A binder to this site on the DUF1488 domain-containing protein from Cupriavidus faces a mixed surface of strands, loops and helix. Greasy side chains lie among polar ones, so it must cover the former without burying the latter unpaired.

The target sequence is MSTAFLIFNPAPSEDGEQIGFSIAANGEDRSGFVSRSALDELAQGQIGSHLDIFERNLDRIQEVALQKWSEDPSLNPLMLGDHDF

The starting binder, a nanobody, is EVQLVESGGGLVEAGGSLRLSCVASGLTTDNFAMAWFRQVPGQEREFVSHIRWRSGSTYYADSVKGRFTISRDNAKNAMYLQMNELKPDDTAVYYCAAIDLSPGGGGGGRVSWFWGQGTQVTVSS

Here is the predicted structure of the unmutated complex.
Amino acid sequence: MSTAFLIFNPAPSEDGEQIGFSIAANGEDRSGFVSRSALDELAQGQIGSHLDIFERNLDRIQEVALQKWSEDPSLNPLMLGDHDF
Amino acid sequence: EVQLVESGGGLVEAGGSLRLSCVASGLTTDNFAMAWFRQVPGQEREFVSHIRWRSGSTYYADSVKGRFTISRDNAKNAMYLQMNELKPDDTAVYYCAAIDLSPGGGGGGRVSWFWGQGTQVTVSS
Repeated sequence: MSTAFLIFNPAPSEDGEQIGFSIAANGEDRSGFVSRSALDELAQGQIGSHLDIFERNLDRIQEVALQKWSEDPSLNPLMLGDHDF
Repeated sequence: EVQLVESGGGLVEAGGSLRLSCVASGLTTDNFAMAWFRQVPGQEREFVSHIRWRSGSTYYADSVKGRFTISRDNAKNAMYLQMNELKPDDTAVYYCAAIDLSPGGGGGGRVSWFWGQGTQVTVSS
């Protein structure tokens, strides 16, 4: 069965190595992170900050996040690396 | 205050179509999503579809994909669900829902949906 799953509120992590985001999934308080290396791979020559790249690729990041979470719903925070794309 | 008003429910024969509407008020940004959920008495609410308001991006539950279409009209602050090839299993109360996706809308606390009152859809065989 499908679940409501929306990612939002992206922001750089304090160390600059990731973009953190919030997950709205049926009232659970969850968060996720996508690594710099994953964003570099998503960029494929796109110009912009990692936050810009995140926002331009929001649908793809959400698709990958949902798939990974569906395989192991215990993951919190949800960590996305380059191998997930 | 966010208010959501559904309409368009009714009785329809299997194989038929209905179009649900939801008019929203009180949302102060365009960074939100709207959704349809449905509920059969004695069961938990089931996700049906959502749409991101700013981008128009859509997502569907597997059980309705290909039969239902979610859409929006920015000028009317309205969301629609076109339901085709209806089956008796689609019988439920359908709820419009909205969620504020802006910074601070989800904060560090629980993320929750605003809900409409629901509209009954009954599909007879």

All structures and outcomes here are computed, with each modelled complex judged at its interface; nothing is measured. Numbering runs sequentially along each chain, without an antibody scheme. Each design mutates the parent sequence, meaning the best binder so far, and is compared with it. Residues belong to the binder unless marked as the target's.

## Design 1

Problem: Would R52S, G106S and G109F disrupt binding to the target?

Solution: Yes, binding is predicted to be badly disrupted, and the parent stays. Arg52 in CDR2 lies against target Leu6 and Leu58 and hydrogen-bonds to target Gln62 and the Ile7 backbone. Serine probably cannot span these partners, but the mutant has no reliable placement, and the two CDR3 glycine mutations may contribute.

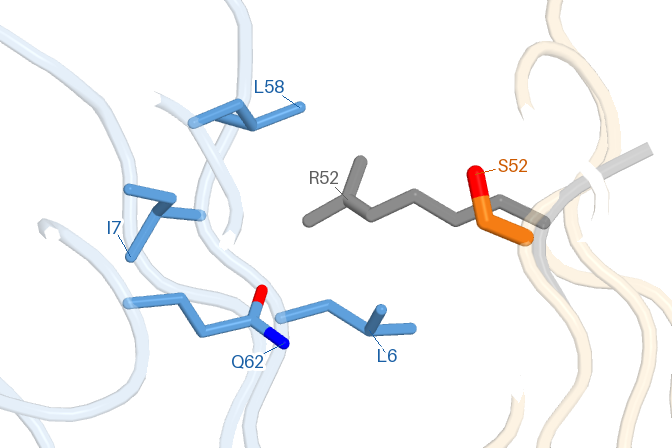
R52S overlaid on the parent's pose near target Leu6, Ile7, Leu58 and Gln62, with the old side chain gray, the new orange and target residues blue. Throughout, dashed lines are the polar contacts of just the one model drawn; some don't hold up in repeat predictions, and the text doesn't count them.

## Design 2

Problem: Will the target be bound less tightly after A33V, L101Y and G109E?

Solution: Yes, far less tightly in the prediction, so the parent stands. Ala33 in CDR1 meets target Leu6, Leu101 in CDR3 meets target Phe8, and Gly109 grazes target Asp29. Added bulk or charge repulsion could be responsible, though the new pose is too uncertain to tell.

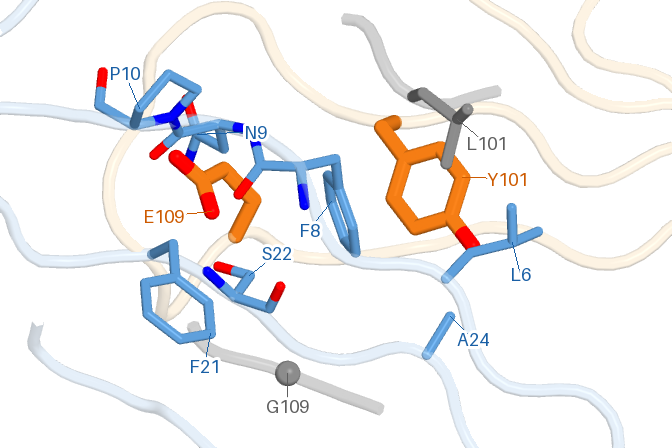
L101Y and G109E overlaid on the parent's pose near target Leu6, Phe8, Asn9 and Ser22.

## Design 3

Problem: If H50Y, L101F and R110G were made, would you call the result a stronger or weaker binder?

Solution: Weaker, by prediction, and it is dropped. His50 in CDR2 hydrogen-bonds to the target's Phe5 backbone and rests against its Leu6; a longer tyrosine may not preserve that geometry. Without a trustworthy pose, its effect cannot be separated from the CDR3 mutations.

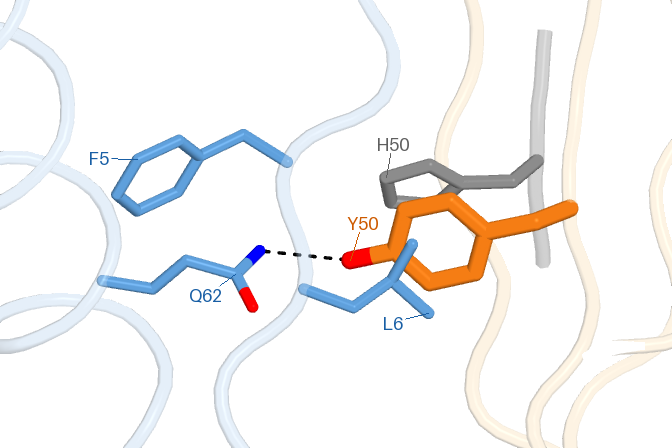
H50Y beside target Phe5, Leu6 and Gln62.

## Design 4

Problem: Could S57K, Y59H and V111W weaken the interaction with the target?

Solution: Yes, they likely weaken it greatly; the parent remains. In CDR2, Ser57 hydrogen-bonds to target Asp59 and Tyr59 covers target Leu66, while Val111 in CDR3 meets target Phe8. Tryptophan may crowd that spot, but the mutant cannot be placed with confidence.

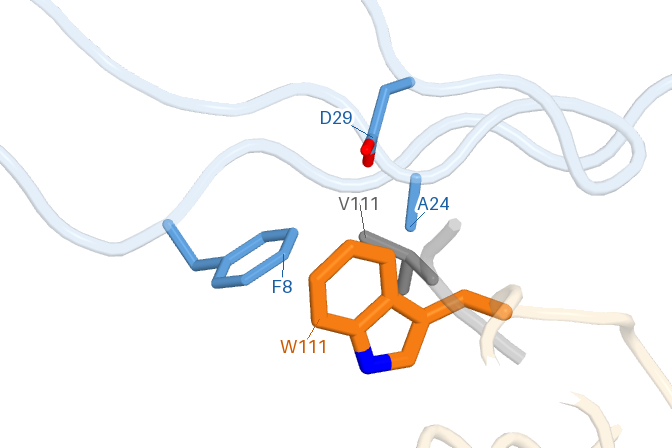
V111W beside target Phe8, Ala24 and Asp29.

## Design 5

Problem: Would P103S, G105T and V111A disrupt binding to the target?

Solution: No, they are predicted to enhance it, and this becomes the parent sequence. Ala111 keeps valine's contact with target Phe8. Where Pro103 only brushed target Asn9, the Ser103 backbone hydrogen-bonds to it, and Thr105 comes close. The backbones of Gly107 and Gly108 gain bonds to target Asn9 and Ser22, respectively. CDR3 seems to settle better, though no single mutation can be credited.

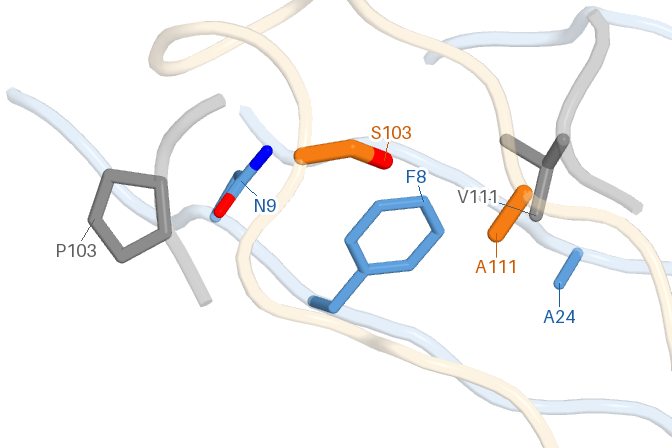
V111A and P103S beside target Phe8, Asn9 and Ala24.

## Design 6

Problem: Will the target be bound less tightly after L101F?

Solution: No, the model has it bound more tightly, and the mutation is carried forward. Leucine reached target Phe8; phenylalanine covers both Phe8 and Leu6, and its backbone bonds to target Asn9 as Ser103 lets go. Trp113 moves from target Leu6 to Ala24 and Asn26. The broad ring probably suits this hydrophobic strand surface. Its presence in design 3 shows how a useful mutation can hide in a losing combination.

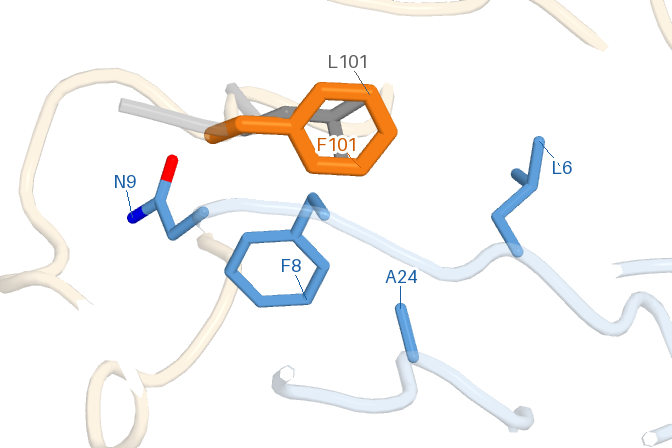
L101F beside target Leu6, Phe8, Asn9 and Ala24.

## Design 7

Problem: Would you call the binder stronger or weaker with Y59I, G104Y and R110Y?

Solution: Weaker, as modelled, so the parent is kept. Ile59 loses the contact with target Leu66. Tyr104 trades glycine's backbone bond to target Asn9 for contacts with target Phe8 and Asp29, while Tyr110 leaves Asp29 for target Asn26 and Gly27. The pose shifts, and Gly107 and Gly108 exchange their earlier bonds for ones to target Asp29, apparently a poor bargain.

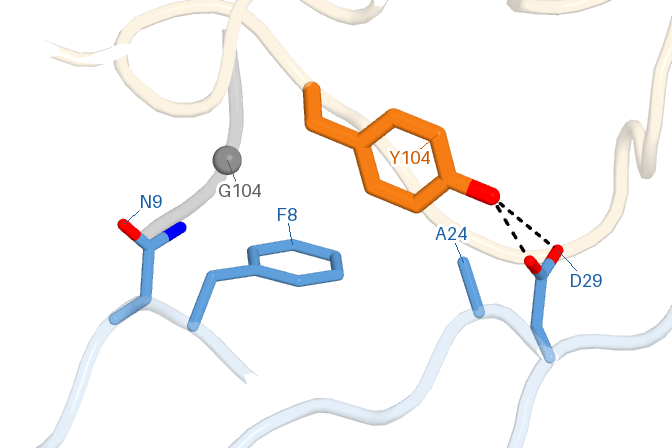
G104Y beside target Phe8, Asn9, Ala24 and Asp29.

## Design 8

Problem: Could N31P, Y59H and T105I weaken the interaction?

Solution: Yes, a severe weakening is expected, and they are discarded. Asn31 in CDR1 and Thr105 only skim target Asn9. Histidine may cover target Leu66 less well than Tyr59, and proline may strain CDR1, but no dependable pose emerges to test either idea.

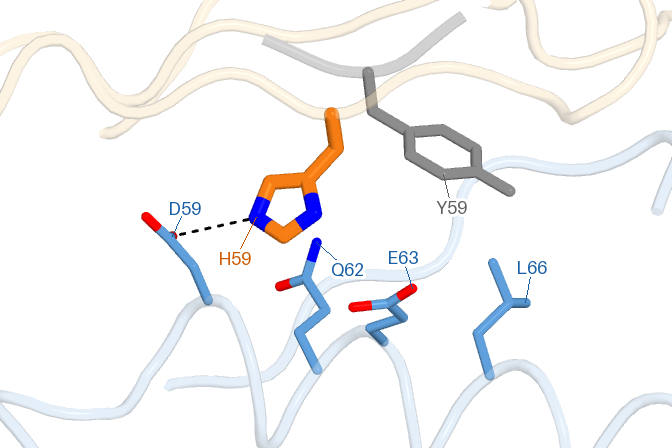
Y59H beside target Asp59, Gln62, Glu63 and Leu66.

## Design 9

Problem: Would R52Q, F101I and G106D disrupt binding?

Solution: Yes, the predicted disruption is large, leaving the parent in place. Glutamine lacks the reach of Arg52, isoleucine lacks the ring that covers target Leu6 and Phe8, and aspartate adds charge near target Asn9 and Ala11. Any could matter, since the mutant's position is unresolved.

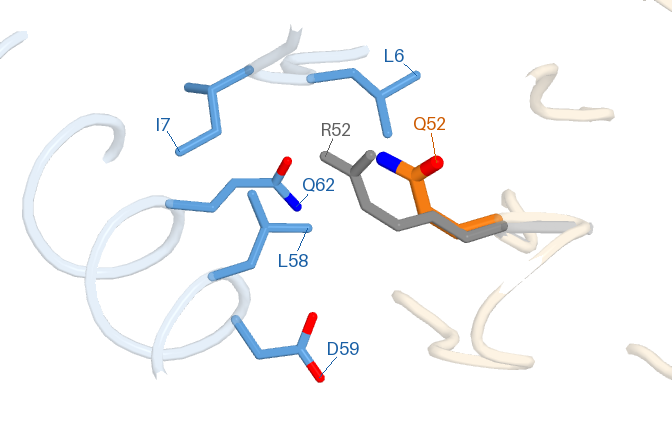
R52Q overlaid on the parent's pose near target Leu6, Ile7, Leu58 and Gln62.

## Design 10

Problem: Will the target be held less tightly after A33T, S57H and G106S?

Solution: Yes, much less tightly according to the model; the parent stays. Each mutation enlarges a small residue: Ala33 against target Leu6, Ser57 bonded to target Asp59, and Gly106 near target Asn9. Crowding is plausible, but the uncertain pose cannot confirm it.

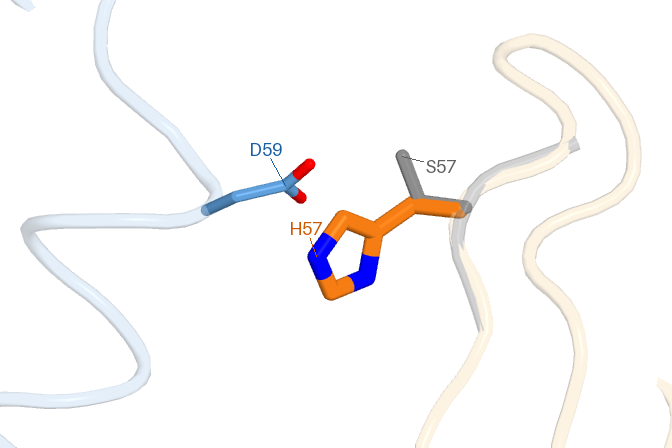
S57H overlaid on the parent's pose near target Asp59.

## Design 11

Problem: Do N31T, S57N and G107W make a stronger or weaker binder?

Solution: A far weaker one is predicted, and it is set aside. Trp107 spreads over target Ala11, Gly20, Phe21 and Phe33, but gives up glycine's backbone bond to target Asn9. Asn57 no longer bonds to target Asp59, and Thr31 drifts out of contact. The added hydrophobic contact seemingly fails to repay these losses.

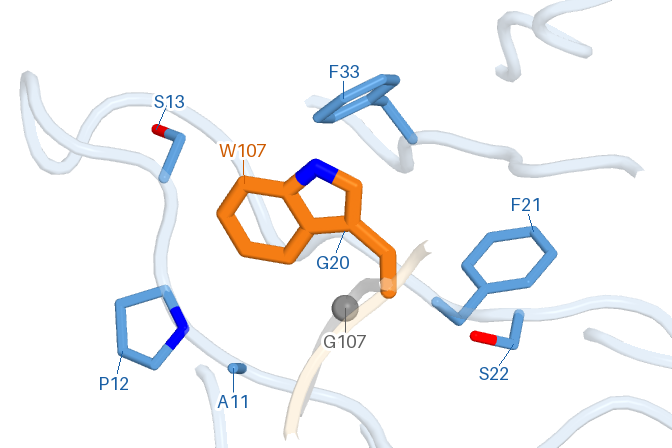
G107W beside target Ala11, Gly20, Phe21 and Phe33.

## Design 12

Problem: Could S57K, G106M and G109D weaken the interaction?

Solution: Yes, they are expected to weaken it sharply, so the parent holds. Lys57 forms a salt bridge with target Asp59, yet Met106 makes only glancing contacts, Asp109 loses glycine's backbone bond to target Ser22, and Gly107 releases target Asn9. Replacing these glycines may stop CDR3 from lying close.

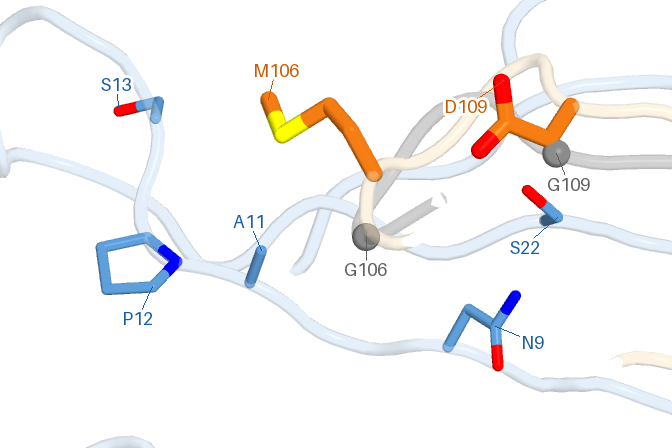
G106M and G109D beside target Asn9, Ala11, Pro12, Ser13 and Ser22.

## Design 13

Problem: Would F32Y, R54S and G107T disrupt binding?

Solution: No, computed binding improves, giving a new parent sequence. Position 32 in CDR1 and position 54 in CDR2 make no lasting target contact before or after. Thr107 nestles against target Gly20, Ser31 and Phe33, and the Gly106 backbone takes over bonding to target Asn9 and Ser22, although Arg52 leaves target Leu6. Threonine may fill this spot while leaving room for backbone pairing, which tryptophan did not, but its effect is not isolated.

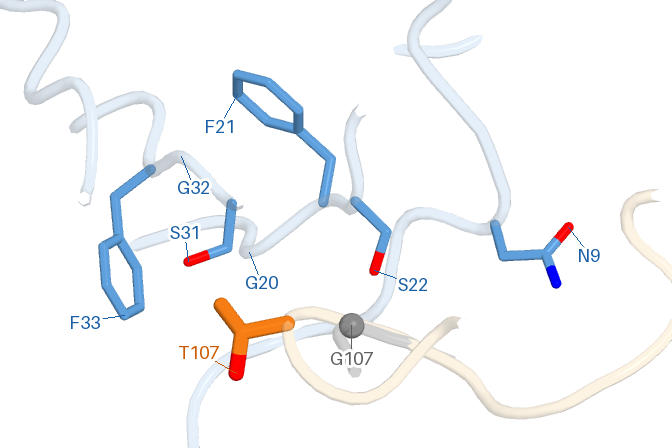
G107T beside target Asn9, Gly20, Ser22, Ser31 and Phe33.

## Design 14

Problem: Will the target be bound less tightly after Y59F?

Solution: No, about equally tightly in the prediction, and the parent keeps Tyr59. Phenylalanine rests on target Leu66 just as tyrosine does, suggesting that the hydroxyl adds little to this helix contact.

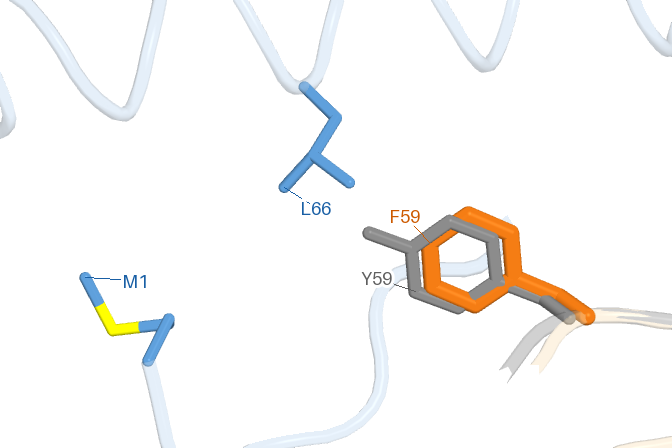
Y59F beside target Met1 and Leu66.

## Design 15

Problem: With F101Y, G109S and R110F, is the binder stronger or weaker?

Solution: Much weaker, the model suggests, so none is retained. Tyr101 preserves the phenylalanine's contacts, Ser109 adds bonds to target Asn9 and Ser22, and position 110 stays peripheral. Elsewhere, Asn31 loses its bond to target Asn9, His50 leaves target Leu6, and Ser57 releases target Asp59. These losses may contribute, but the contacts do not clearly explain so large a drop.

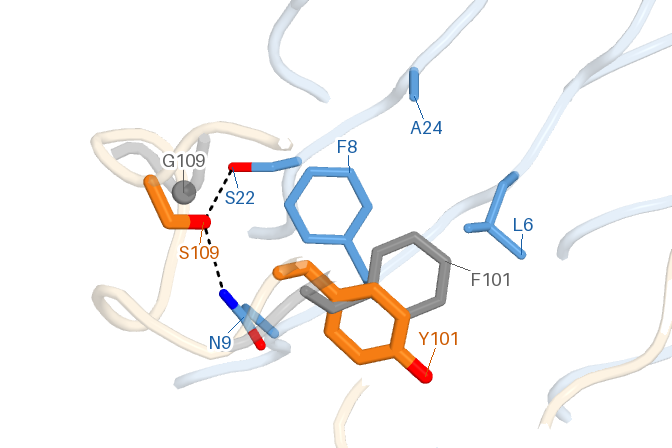
F101Y and G109S beside target Leu6, Phe8, Asn9 and Ser22.

## Design 16

Problem: Could H50Y, S57G and T105I weaken the interaction?

Solution: Yes, they likely weaken it, and the parent is unchanged. Tyr50 bonds to target Gln62 instead of the Phe5 backbone, Gly57 loses the bond to target Asp59, and Ala33 and Tyr59 part from target Leu6 and Leu66. Closer contact between Ile105 and target Ala11 apparently cannot compensate.

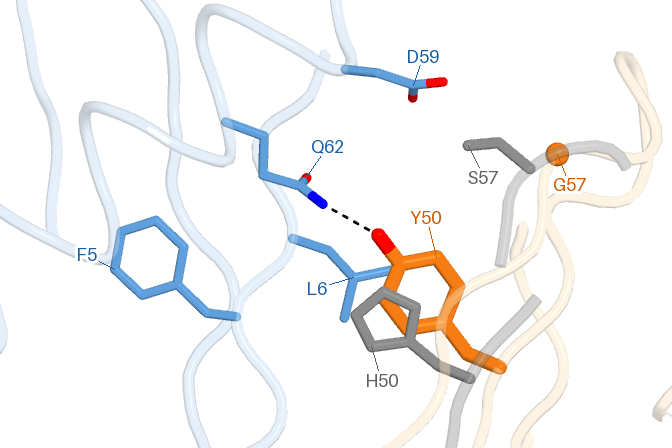
H50Y and S57G beside target Phe5, Leu6, Asp59 and Gln62.

## What the target wants

The best overall is design 13, carrying F32Y, R54S, L101F, P103S, G105T, G107T and V111A. It is predicted to bind far better than the start, with a confidently modelled interface.

Its sequence is EVQLVESGGGLVEAGGSLRLSCVASGLTTDNYAMAWFRQVPGQEREFVSHIRWSSGSTYYADSVKGRFTISRDNAKNAMYLQMNELKPDDTAVYYCAAIDFSSGTGTGGRASWFWGQGTQVTVSS

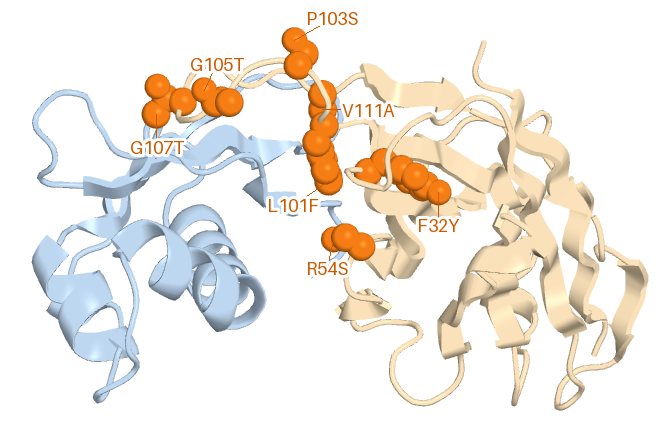
The final complex, target pale blue and binder pale orange, with side chains that differ from the start as orange spheres.

The predictions favor hydrophobic cover for target Leu6 and Phe8: phenylalanine at 101, the only improvement isolated, flanked by small Ala33 and Ala111. Framework Phe47 covers the target's N-terminal loop, and Trp113 meets target Ala24.

They also favor keeping the polar partners in CDR2: His50 for the target's Phe5 backbone, long Arg52 for its Ile7 backbone and Gln62, and small Ser57 for its Asp59. At 59, tyrosine or phenylalanine serves against target Leu66.

In CDR3, the models prefer glycines at 104, 106 and 109, whose backbones bond to target Asn9 or Ser22, and a compact threonine at 107. Avoid bulky or acidic replacements along this stretch, and be wary of trading established hydrogen bonds for extra bulk. These cautions come from combined mutations, so the blame for any one remains an inference.